Side-chain changes in a minibinder against an FMN-dependent NADPH-azoreductase

The binder covered a largely nonpolar surface of an FMN-dependent NADPH-azoreductase from Bacilli, formed by β-strands, flanking helices and neighboring loops. All structures and outcomes here were computed, with binding predicted from a model's score for the interface rather than measured.

Target sequence: MIFIGFPIFQASIPGSLKNVFDLLPVNAFHDKVIGLVATAGSSKHYLIPEMHLKPILSYMKAHTMQTYVFIEEKDFSNQQIVNDDVVFRLKALAQSTMRTAKVQQQVLEEENNQYDF

Starting binder sequence: GSKVKVVDFTPEALDDDDDENTIIFANPPVDDDLDDDVKKRIKKAAKRGESTFSKILKFIMAEDNMPFKYITIRKN

This is the structural model for those sequences.
């Protein structure tokens, strides 16, 4: 399972992240369960993970979690998370991503074991 | 058991150990040639990213105590 965290810069994902994706094969995330976390300076960028990142990950064959955590300027104090709802959502993301990854691994193992004659 | 392994972001880092959990922190690297305002923005985002992923790691470790690797984007 993979967690991708990124700040939103210039209303998009960081160019350095896009460059890494450009150097990977198209199937680099095949059978990977991916949880997303974005940080931003304002709430107006809430849809950037949905509109800019998820299409790339879907093209690269990832199983990206439907819900992602978005953390904005007001959720930090001294660069530490101070919003308890954000902490709850991070916990929920970690648990749901781990659960989804475990279920997928179990299915893949069962498919490999079905041919016993 | 549990360990943190820092690796470069490569195809091999994604495929090496199927049982390992991976955390990718996609903050741009700081380069001395960048403008001071850009460096400050990157450093602020880095600290926020560290705070965020320390909480994710804590929740992962409390649930299953499994190994993971931490992948960061490094300057070439």
């Amino acid at each position: 399972m993979i967690f991708i965290g990124f700040p939103i810069f210039q209303a998009s994902i960081p160019g350095s992240l896009k460059n890494v994706f450009d150097l990977l094969p198209v199937n680099a995330f095949h059978d990977k369960v991916i949880g997303l976390v974005a940080t931003a300076g304002s709430s107006k960028h809430y849809l950037i993970p949905e509109m800019h990142l998820k299409p790339i990950l879907s093209y690269m064959k990832a199983h990206t979690m439907q819900t992602y955590v978005f953390i904005e300027e007001k959720d930090f104090s001294n660069q530490q998370i101070v919003n308890d709802d954000v902490v709850f959502r991070l916990k929920a993301l970690a648990q749901s991503t781990m659960r989804t990854a475990k279920v997928q691994q179990q299915v893949l193992e069962e498919e490999n074991n079905q041919y016993d004659f | 058991g549990s360990k943190v392994k820092v690796v470069d972001f490569t195809p091999e880092a994604l495929d090496d150990d199927d049982d390992e959990n991976t955390i990718i922190f996609a903050n741009p690297p700081v380069d001395d040639d960048l403008d001071d305002d850009v460096k400050k923005r990157i450093k602020k985002a880095a600290k926020r990213g560290e705070s965020t992923f320390s909480k994710i790691l804590k929740f992962i470790m409390a649930e299953d105590n499994m190994p993971f690797k931490y992948i960061t984007i490094r300057k070439n």

The starting binder's second strand paired with the target's backbone at Met1, Phe3 and Gly5. Its first helix lay near target Leu24, and its second ran from target Phe9 past Gln79 to Met98. Each design made two changes to the current lead, initially this starting binder, and was compared with that lead.

1. Asn21→Ile with Arg48→Ile was predicted to bind far worse. Binder Asn21 had touched target Met1, while Arg48 had formed a salt bridge with target Glu73, hydrogen-bonded to Gln79 and lain against Phe76. Isoleucine offers neither charge nor side-chain hydrogen bonds, so losing the arginine was a plausible cause. The design could not be placed reliably on the target, however, and the two changes were not separated.

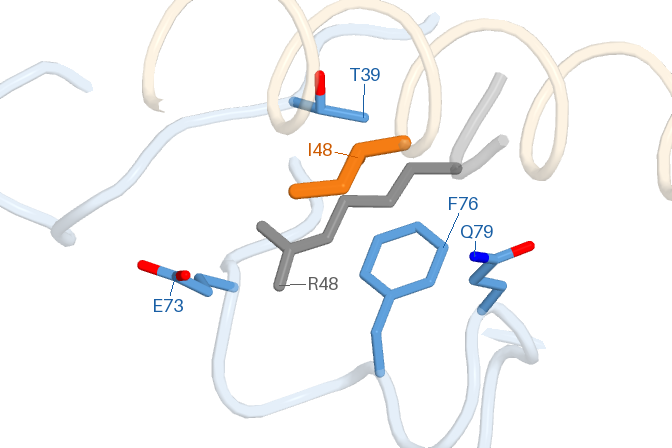
Arg48→Ile near target Glu73, Phe76 and Gln79, with the old side chain gray, the new one orange and target residues blue. Only one of the repeated predictions is pictured each time, with dashes for its possible hydrogen bonds; the text follows the consensus of the predictions, so the two can differ.

2. Ile24→Lys and Lys47→Tyr gave a design far inferior by the score, with no dependable binding geometry. Binder Ile24, in the paired strand, had rested against target Ile2 and Ile4; Lys47 had contacted target Gln79. Placing a charge between two isoleucines was probably costly, although the tyrosine may have contributed.

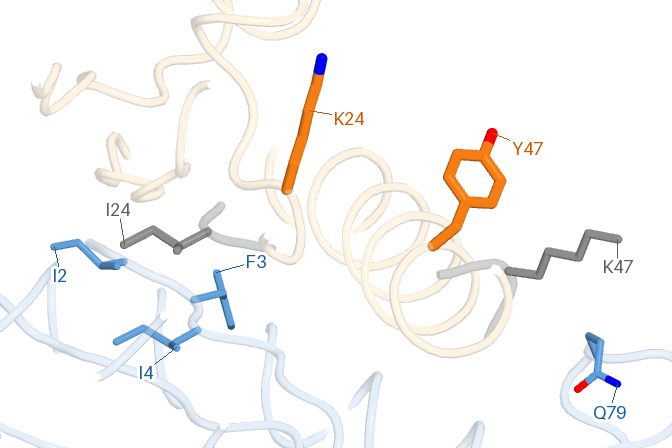
Ile24→Lys and Lys47→Tyr, laid onto the earlier design's pose, with target Ile2, Phe3, Ile4 and Gln79.

3. With Thr22→Ile and Phe59→Leu, the binder was predicted to bind better, and both changes entered the current lead. Ile22 kept the backbone hydrogen bonds to target Met1 and Phe3 and added a nonpolar contact with Ile2, consistent with isoleucine suiting both a strand and a hydrophobic neighbor. In the second helix, Leu59 retained target Leu90 and Lys91 but no longer reached Val87. Neither change could be credited alone.

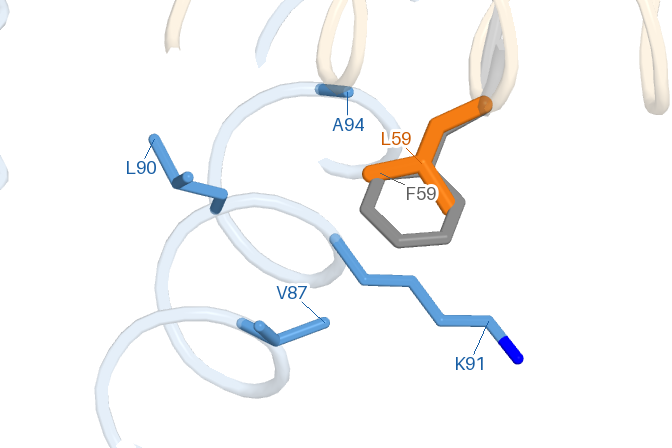
Phe59→Leu beside target Val87, Leu90, Lys91 and Ala94.

4. The design bearing Asp15→Leu and Asn27→Thr was superior by the score and became the current lead. In the first helix, Asp15 had made no lasting target contact, whereas Leu15 met target Leu24, Pro25 and Ala28, a nonpolar patch suited to leucine. In the paired strand, Asn27 had only grazed target Pro7 and Ser16; Thr27 sat against the proline and hydrogen-bonded to the serine through its backbone. Either gain could have helped.

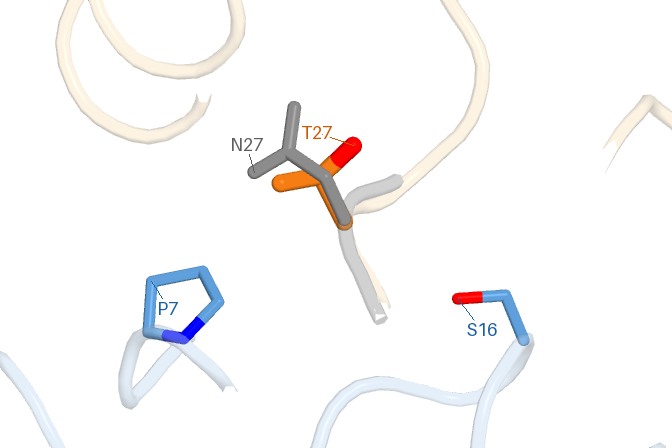
Asn27→Thr beside target Pro7 and Ser16.

5. Ala26→Arg together with Arg41→Leu was predicted to bind much worse, and its placement was uncertain. Binder Ala26 had shared a backbone hydrogen bond with target Gly5, with its methyl group against Leu17. A long, charged side chain probably could not fit there. The accompanying change removed the second-helix arginine that had touched target Phe9, and its share of the loss was unknown.

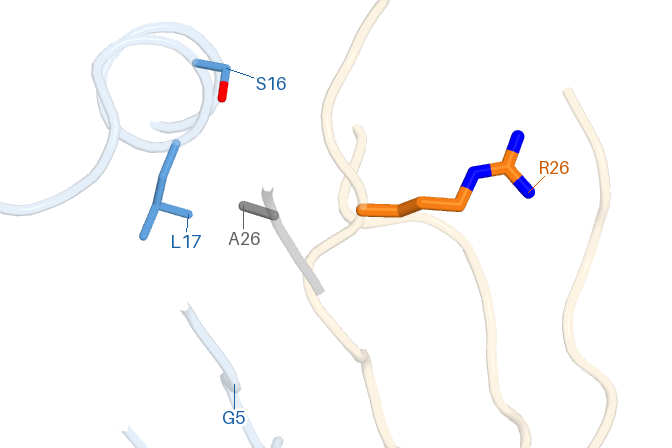
Ala26→Arg near target Gly5, Ser16 and Leu17.

6. Glu63→His and Ile73→Gln left the binder inferior by the score. Binder His63 formed a hydrogen bond with target Gln95, which the glutamate had only brushed. In the third strand, however, Gln73 gave up isoleucine's contacts with target Ser16 and Val20. Binder Leu14 and Leu15 also lost target Phe29 and Ala28, respectively, as contacts around the first helix shifted. The nonpolar losses apparently outweighed the new bond.

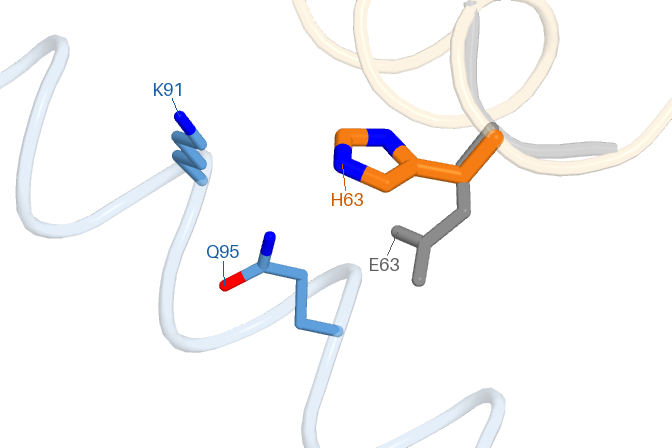
Glu63→His beside target Lys91 and Gln95.

7. Glu20→Lys with Ile24→Val left predicted binding about the same, and the current lead stood. Binder loop residue 20 bonded to target Met1 through the backbone, an interaction that survived the charge reversal. Val24 preserved the strand pairing and the contact with target Ile4 but lost Ile2. A slightly smaller β-branched hydrophobic residue thus seemed tolerable.

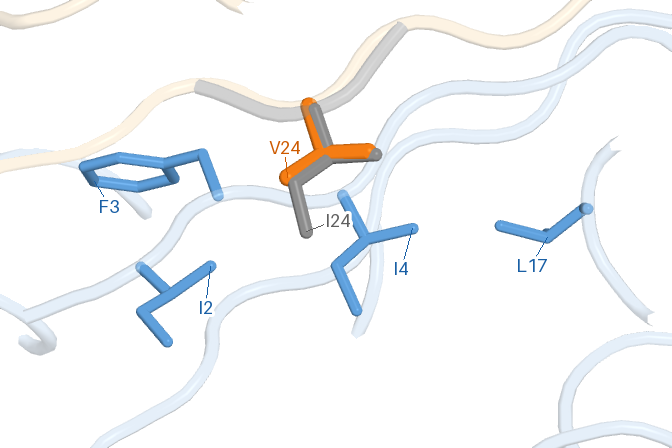
Ile24→Val among target Ile2, Phe3, Ile4 and Leu17.

8. The combination of Asp17→Phe and Ile22→Leu was predicted to bind worse. Neither residue at binder loop position 17 engaged the target consistently, and Leu22 reproduced isoleucine's contacts with target Met1, Ile2 and Phe3. These local contacts did not explain the decline. Binder Leu14 and Leu15 again lost target Phe29 and Ala28, suggesting an indirect effect on the first helix.

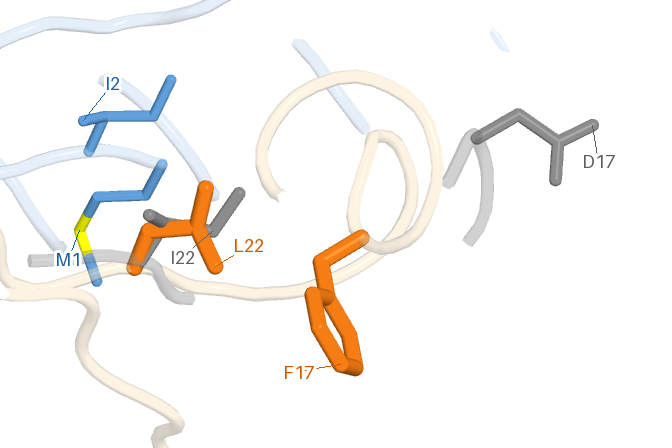
Ile22→Leu and Asp17→Phe, shown with target Met1 and Ile2.

9. Pro11→Gly and Leu59→Ile produced a design markedly inferior by the score. Binder Pro11 had lightly touched target Leu23 and Leu24, and glycine kept only a glancing contact with Leu24. Ile59 retained target Lys91 but exchanged Leu90 for Ala94, while binder Thr27 lost its bond to target Ser16. Flexible glycine may have loosened the first helix, and β-branched isoleucine may have suited the second less well than leucine.

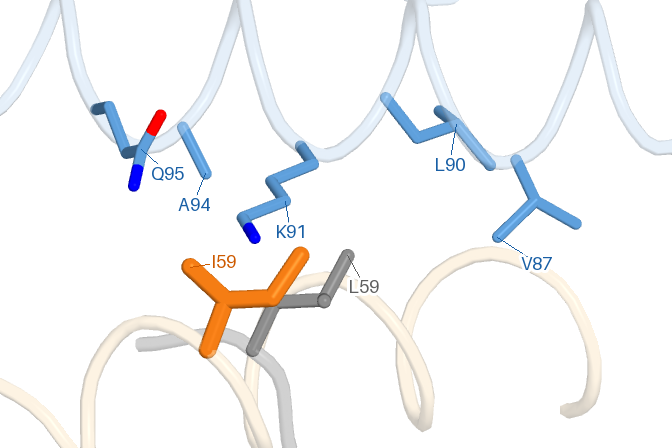
Leu59→Ile near target Val87, Leu90, Lys91, Ala94 and Gln95.

10. When Thr52→Ser accompanied Ile73→Gln, the binder was predicted to bind worse. Binder Thr52, in the second helix, had nestled against target Ile71, Ile81 and Leu90; serine, one methyl group smaller, only skimmed them. Gln73 again lost target Ser16 and Val20, with the same shifts around the first helix as in design 6. That repetition implicated the glutamine and left the cost of the serine uncertain.

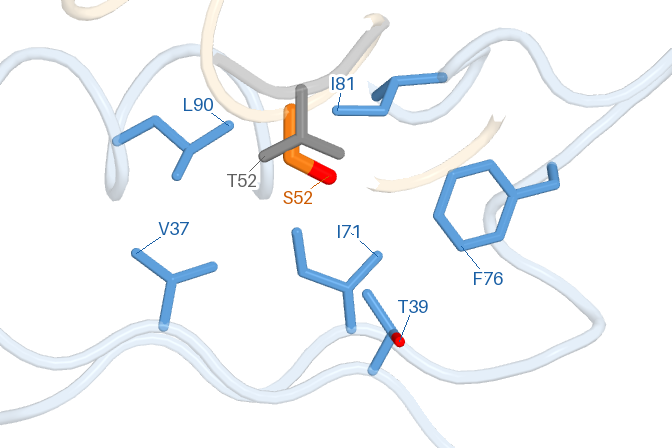
Thr52→Ser among target Val37, Thr39, Ile71, Phe76, Ile81 and Leu90.

11. Ile24→Val paired with Phe25→Ile was inferior by the score. Val24 behaved as in design 7, keeping target Ile4 and losing Ile2. Its strand neighbor Phe25 had covered target Gly5, which isoleucine scarcely reached, and the bond from binder Thr27 to target Ser16 disappeared. Because valine had appeared tolerable before, Phe25→Ile was the likelier cause. A broad ring may fill the space over a glycine more effectively.

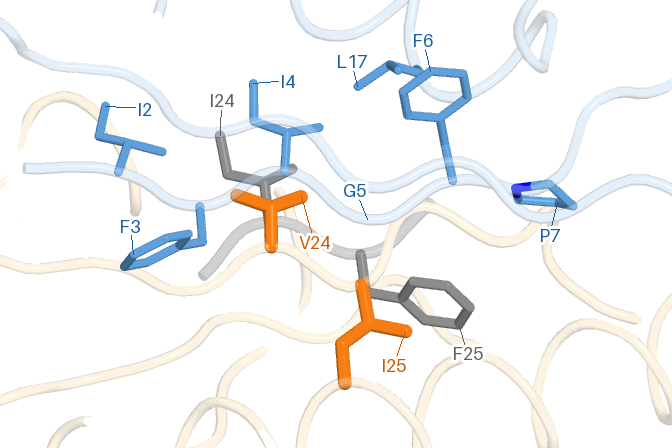
Ile24→Val and Phe25→Ile along target Ile2 through Pro7, with Leu17.

12. Ser51→Arg and Phe53→Met, both in the second helix, were together predicted to bind better and were carried forward. Arg51 lay against target Gln80, replacing serine's hydrogen bond. Met53 kept the ring's contacts with target Phe3, Gly5 and Val37. Nearby, binder Ile56 gained target Leu93, and binder Lys55 traded target Ile81 for Leu90. Flexible methionine may have let the helix settle more closely, though the arginine could also have been responsible.

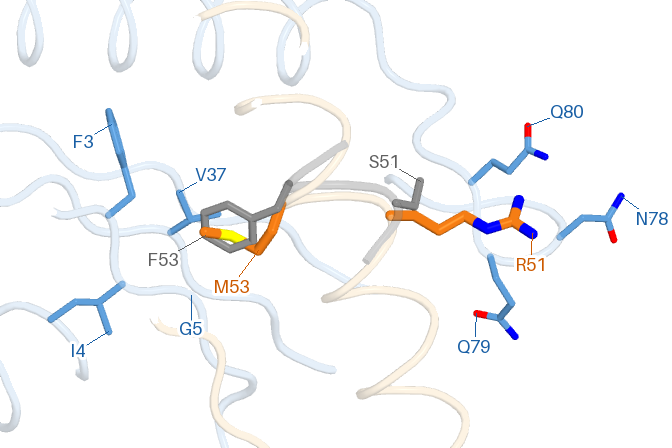
Phe53→Met and Ser51→Arg, shown with target Phe3, Gly5, Val37 and Gln80.

13. With Ala26→Val and Ile56→Glu, the design was predicted to bind far worse and had no credible placement. Binder Ile56 had been surrounded by target Phe3, Leu90, Leu93 and Ala94, an unfavorable setting for a carboxylate. Valine added bulk where Ala26 had met target Gly5 and Leu17. Crowding there would also fit design 5, but the glutamate alone might have accounted for this loss.

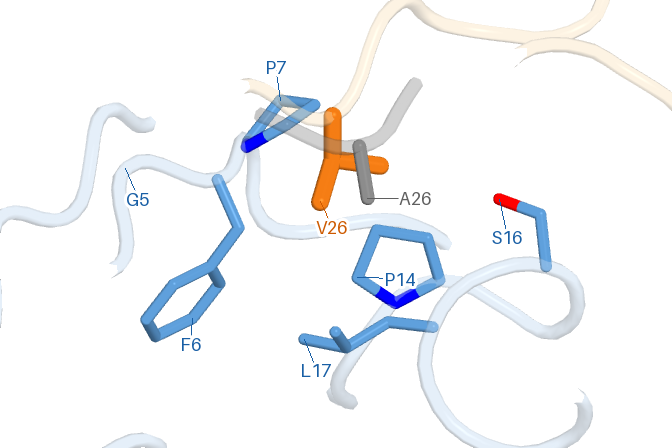
Ala26→Val near target Gly5, Phe6, Pro7, Pro14, Ser16 and Leu17.

14. Asp18→Tyr with Leu59→Tyr was roughly level with the current lead by the score and was not retained. Binder loop residue Asp18 had formed a salt bridge with target Lys32. Tyrosine instead rested against that lysine, kept the backbone bond to it and hydrogen-bonded to the backbone of target His30. Tyr59 preserved leucine's contacts with target Leu90 and Lys91. Both sites seemed able to accommodate a ring, unless opposing effects canceled.

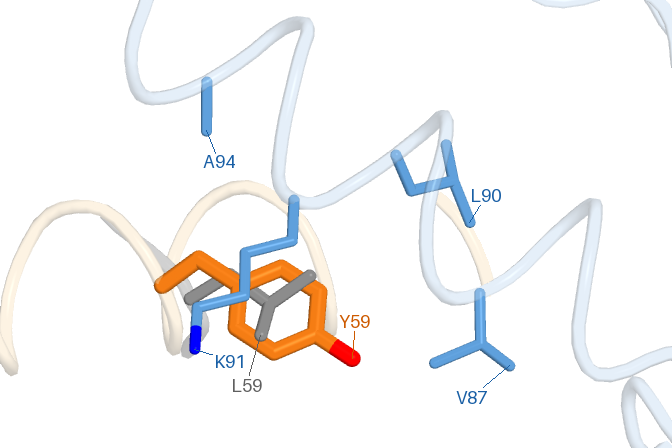
Leu59→Tyr beside target Val87, Leu90, Lys91 and Ala94.

15. Arg41→Lys and Ile73→Val made the design superior by the score, and it became the current lead. Lys41 still touched target Phe9, and Val73 still met target Ser16 and Val20. Both changes trimmed a side chain while preserving its character, and valine, unlike glutamine, kept position 73 nonpolar. The unchanged contacts did not explain the improvement.

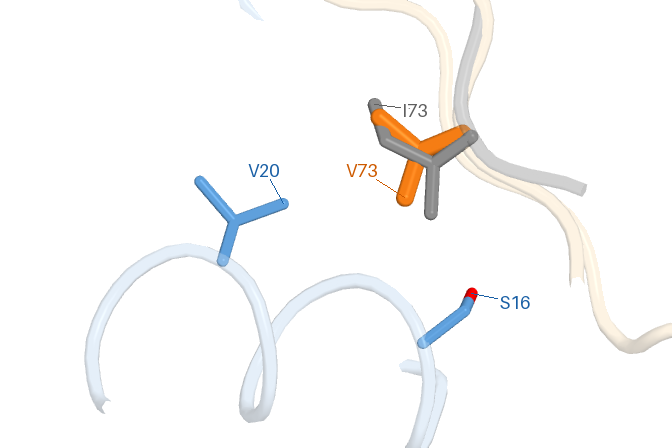
Ile73→Val beside target Ser16 and Val20.

16. The design with Ile42→Arg and Met53→Val was predicted to bind worse. Binder Arg42 maintained isoleucine's contact with target Phe9, but Val53 lost target Phe3 and Val37 and only just reached Gly5. Binder Thr52 also lost target Ile81 and Leu90, though it gained Val37. Valine was probably too short for a space that phenylalanine and methionine had both filled, although the added charge at position 42 may also have mattered.

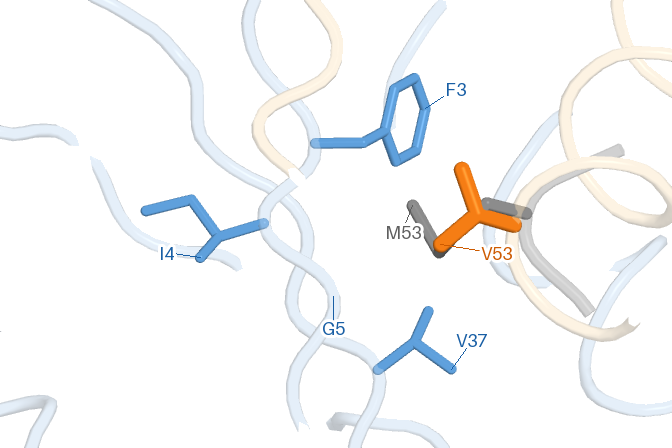
Met53→Val among target Phe3, Ile4, Gly5 and Val37.

Design 15 was the best overall. It had a confidently modeled interface and was predicted to bind far better than the starting binder, carrying Asp15→Leu, Thr22→Ile, Asn27→Thr, Arg41→Lys, Ser51→Arg, Phe53→Met, Phe59→Leu and Ile73→Val.

Final binder sequence: GSKVKVVDFTPEALLDDDDENIIIFATPPVDDDLDDDVKKKIKKAAKRGERTMSKILKLIMAEDNMPFKYITVRKN

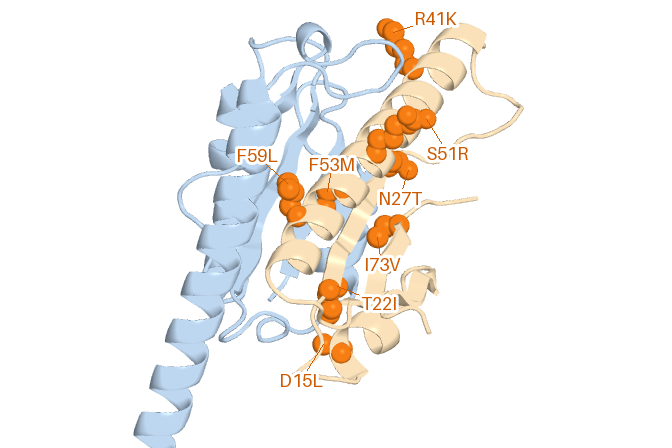
The whole final complex, with the target pale blue, the binder pale orange and side chains that differ from the start as orange spheres.

Because changes came in pairs, the preferences at individual positions remained inferences. The predictions favored a binder strand paired with target Met1, Phe3 and Gly5, bearing β-branched hydrophobic residues at 22 and 24 against target Ile2 and Ile4. The same strand did best with phenylalanine at 25 over target Gly5, alanine at 26 against Leu17 and threonine at 27 beside Pro7 and Ser16. Leucines at binder 14 and 15 covered the patch around target Leu24, and a nonpolar residue at binder 73 met target Val20.

Along the second helix, the predictions favored Arg48 opposite target Glu73 and Gln79, Thr52 against target Ile71, Ile81 and Leu90, and a long hydrophobic residue at 53 reaching target Phe3 and Val37. Binder Ile56 and either leucine or tyrosine at 59 suited the helix around target Leu90. The predictions argued against charge at binder 24 or 56, added bulk at 26, glutamine at 73, shorter side chains at 25, 52 or 53, and loss of Arg48. They also disfavored glycine at 11 combined with isoleucine at 59.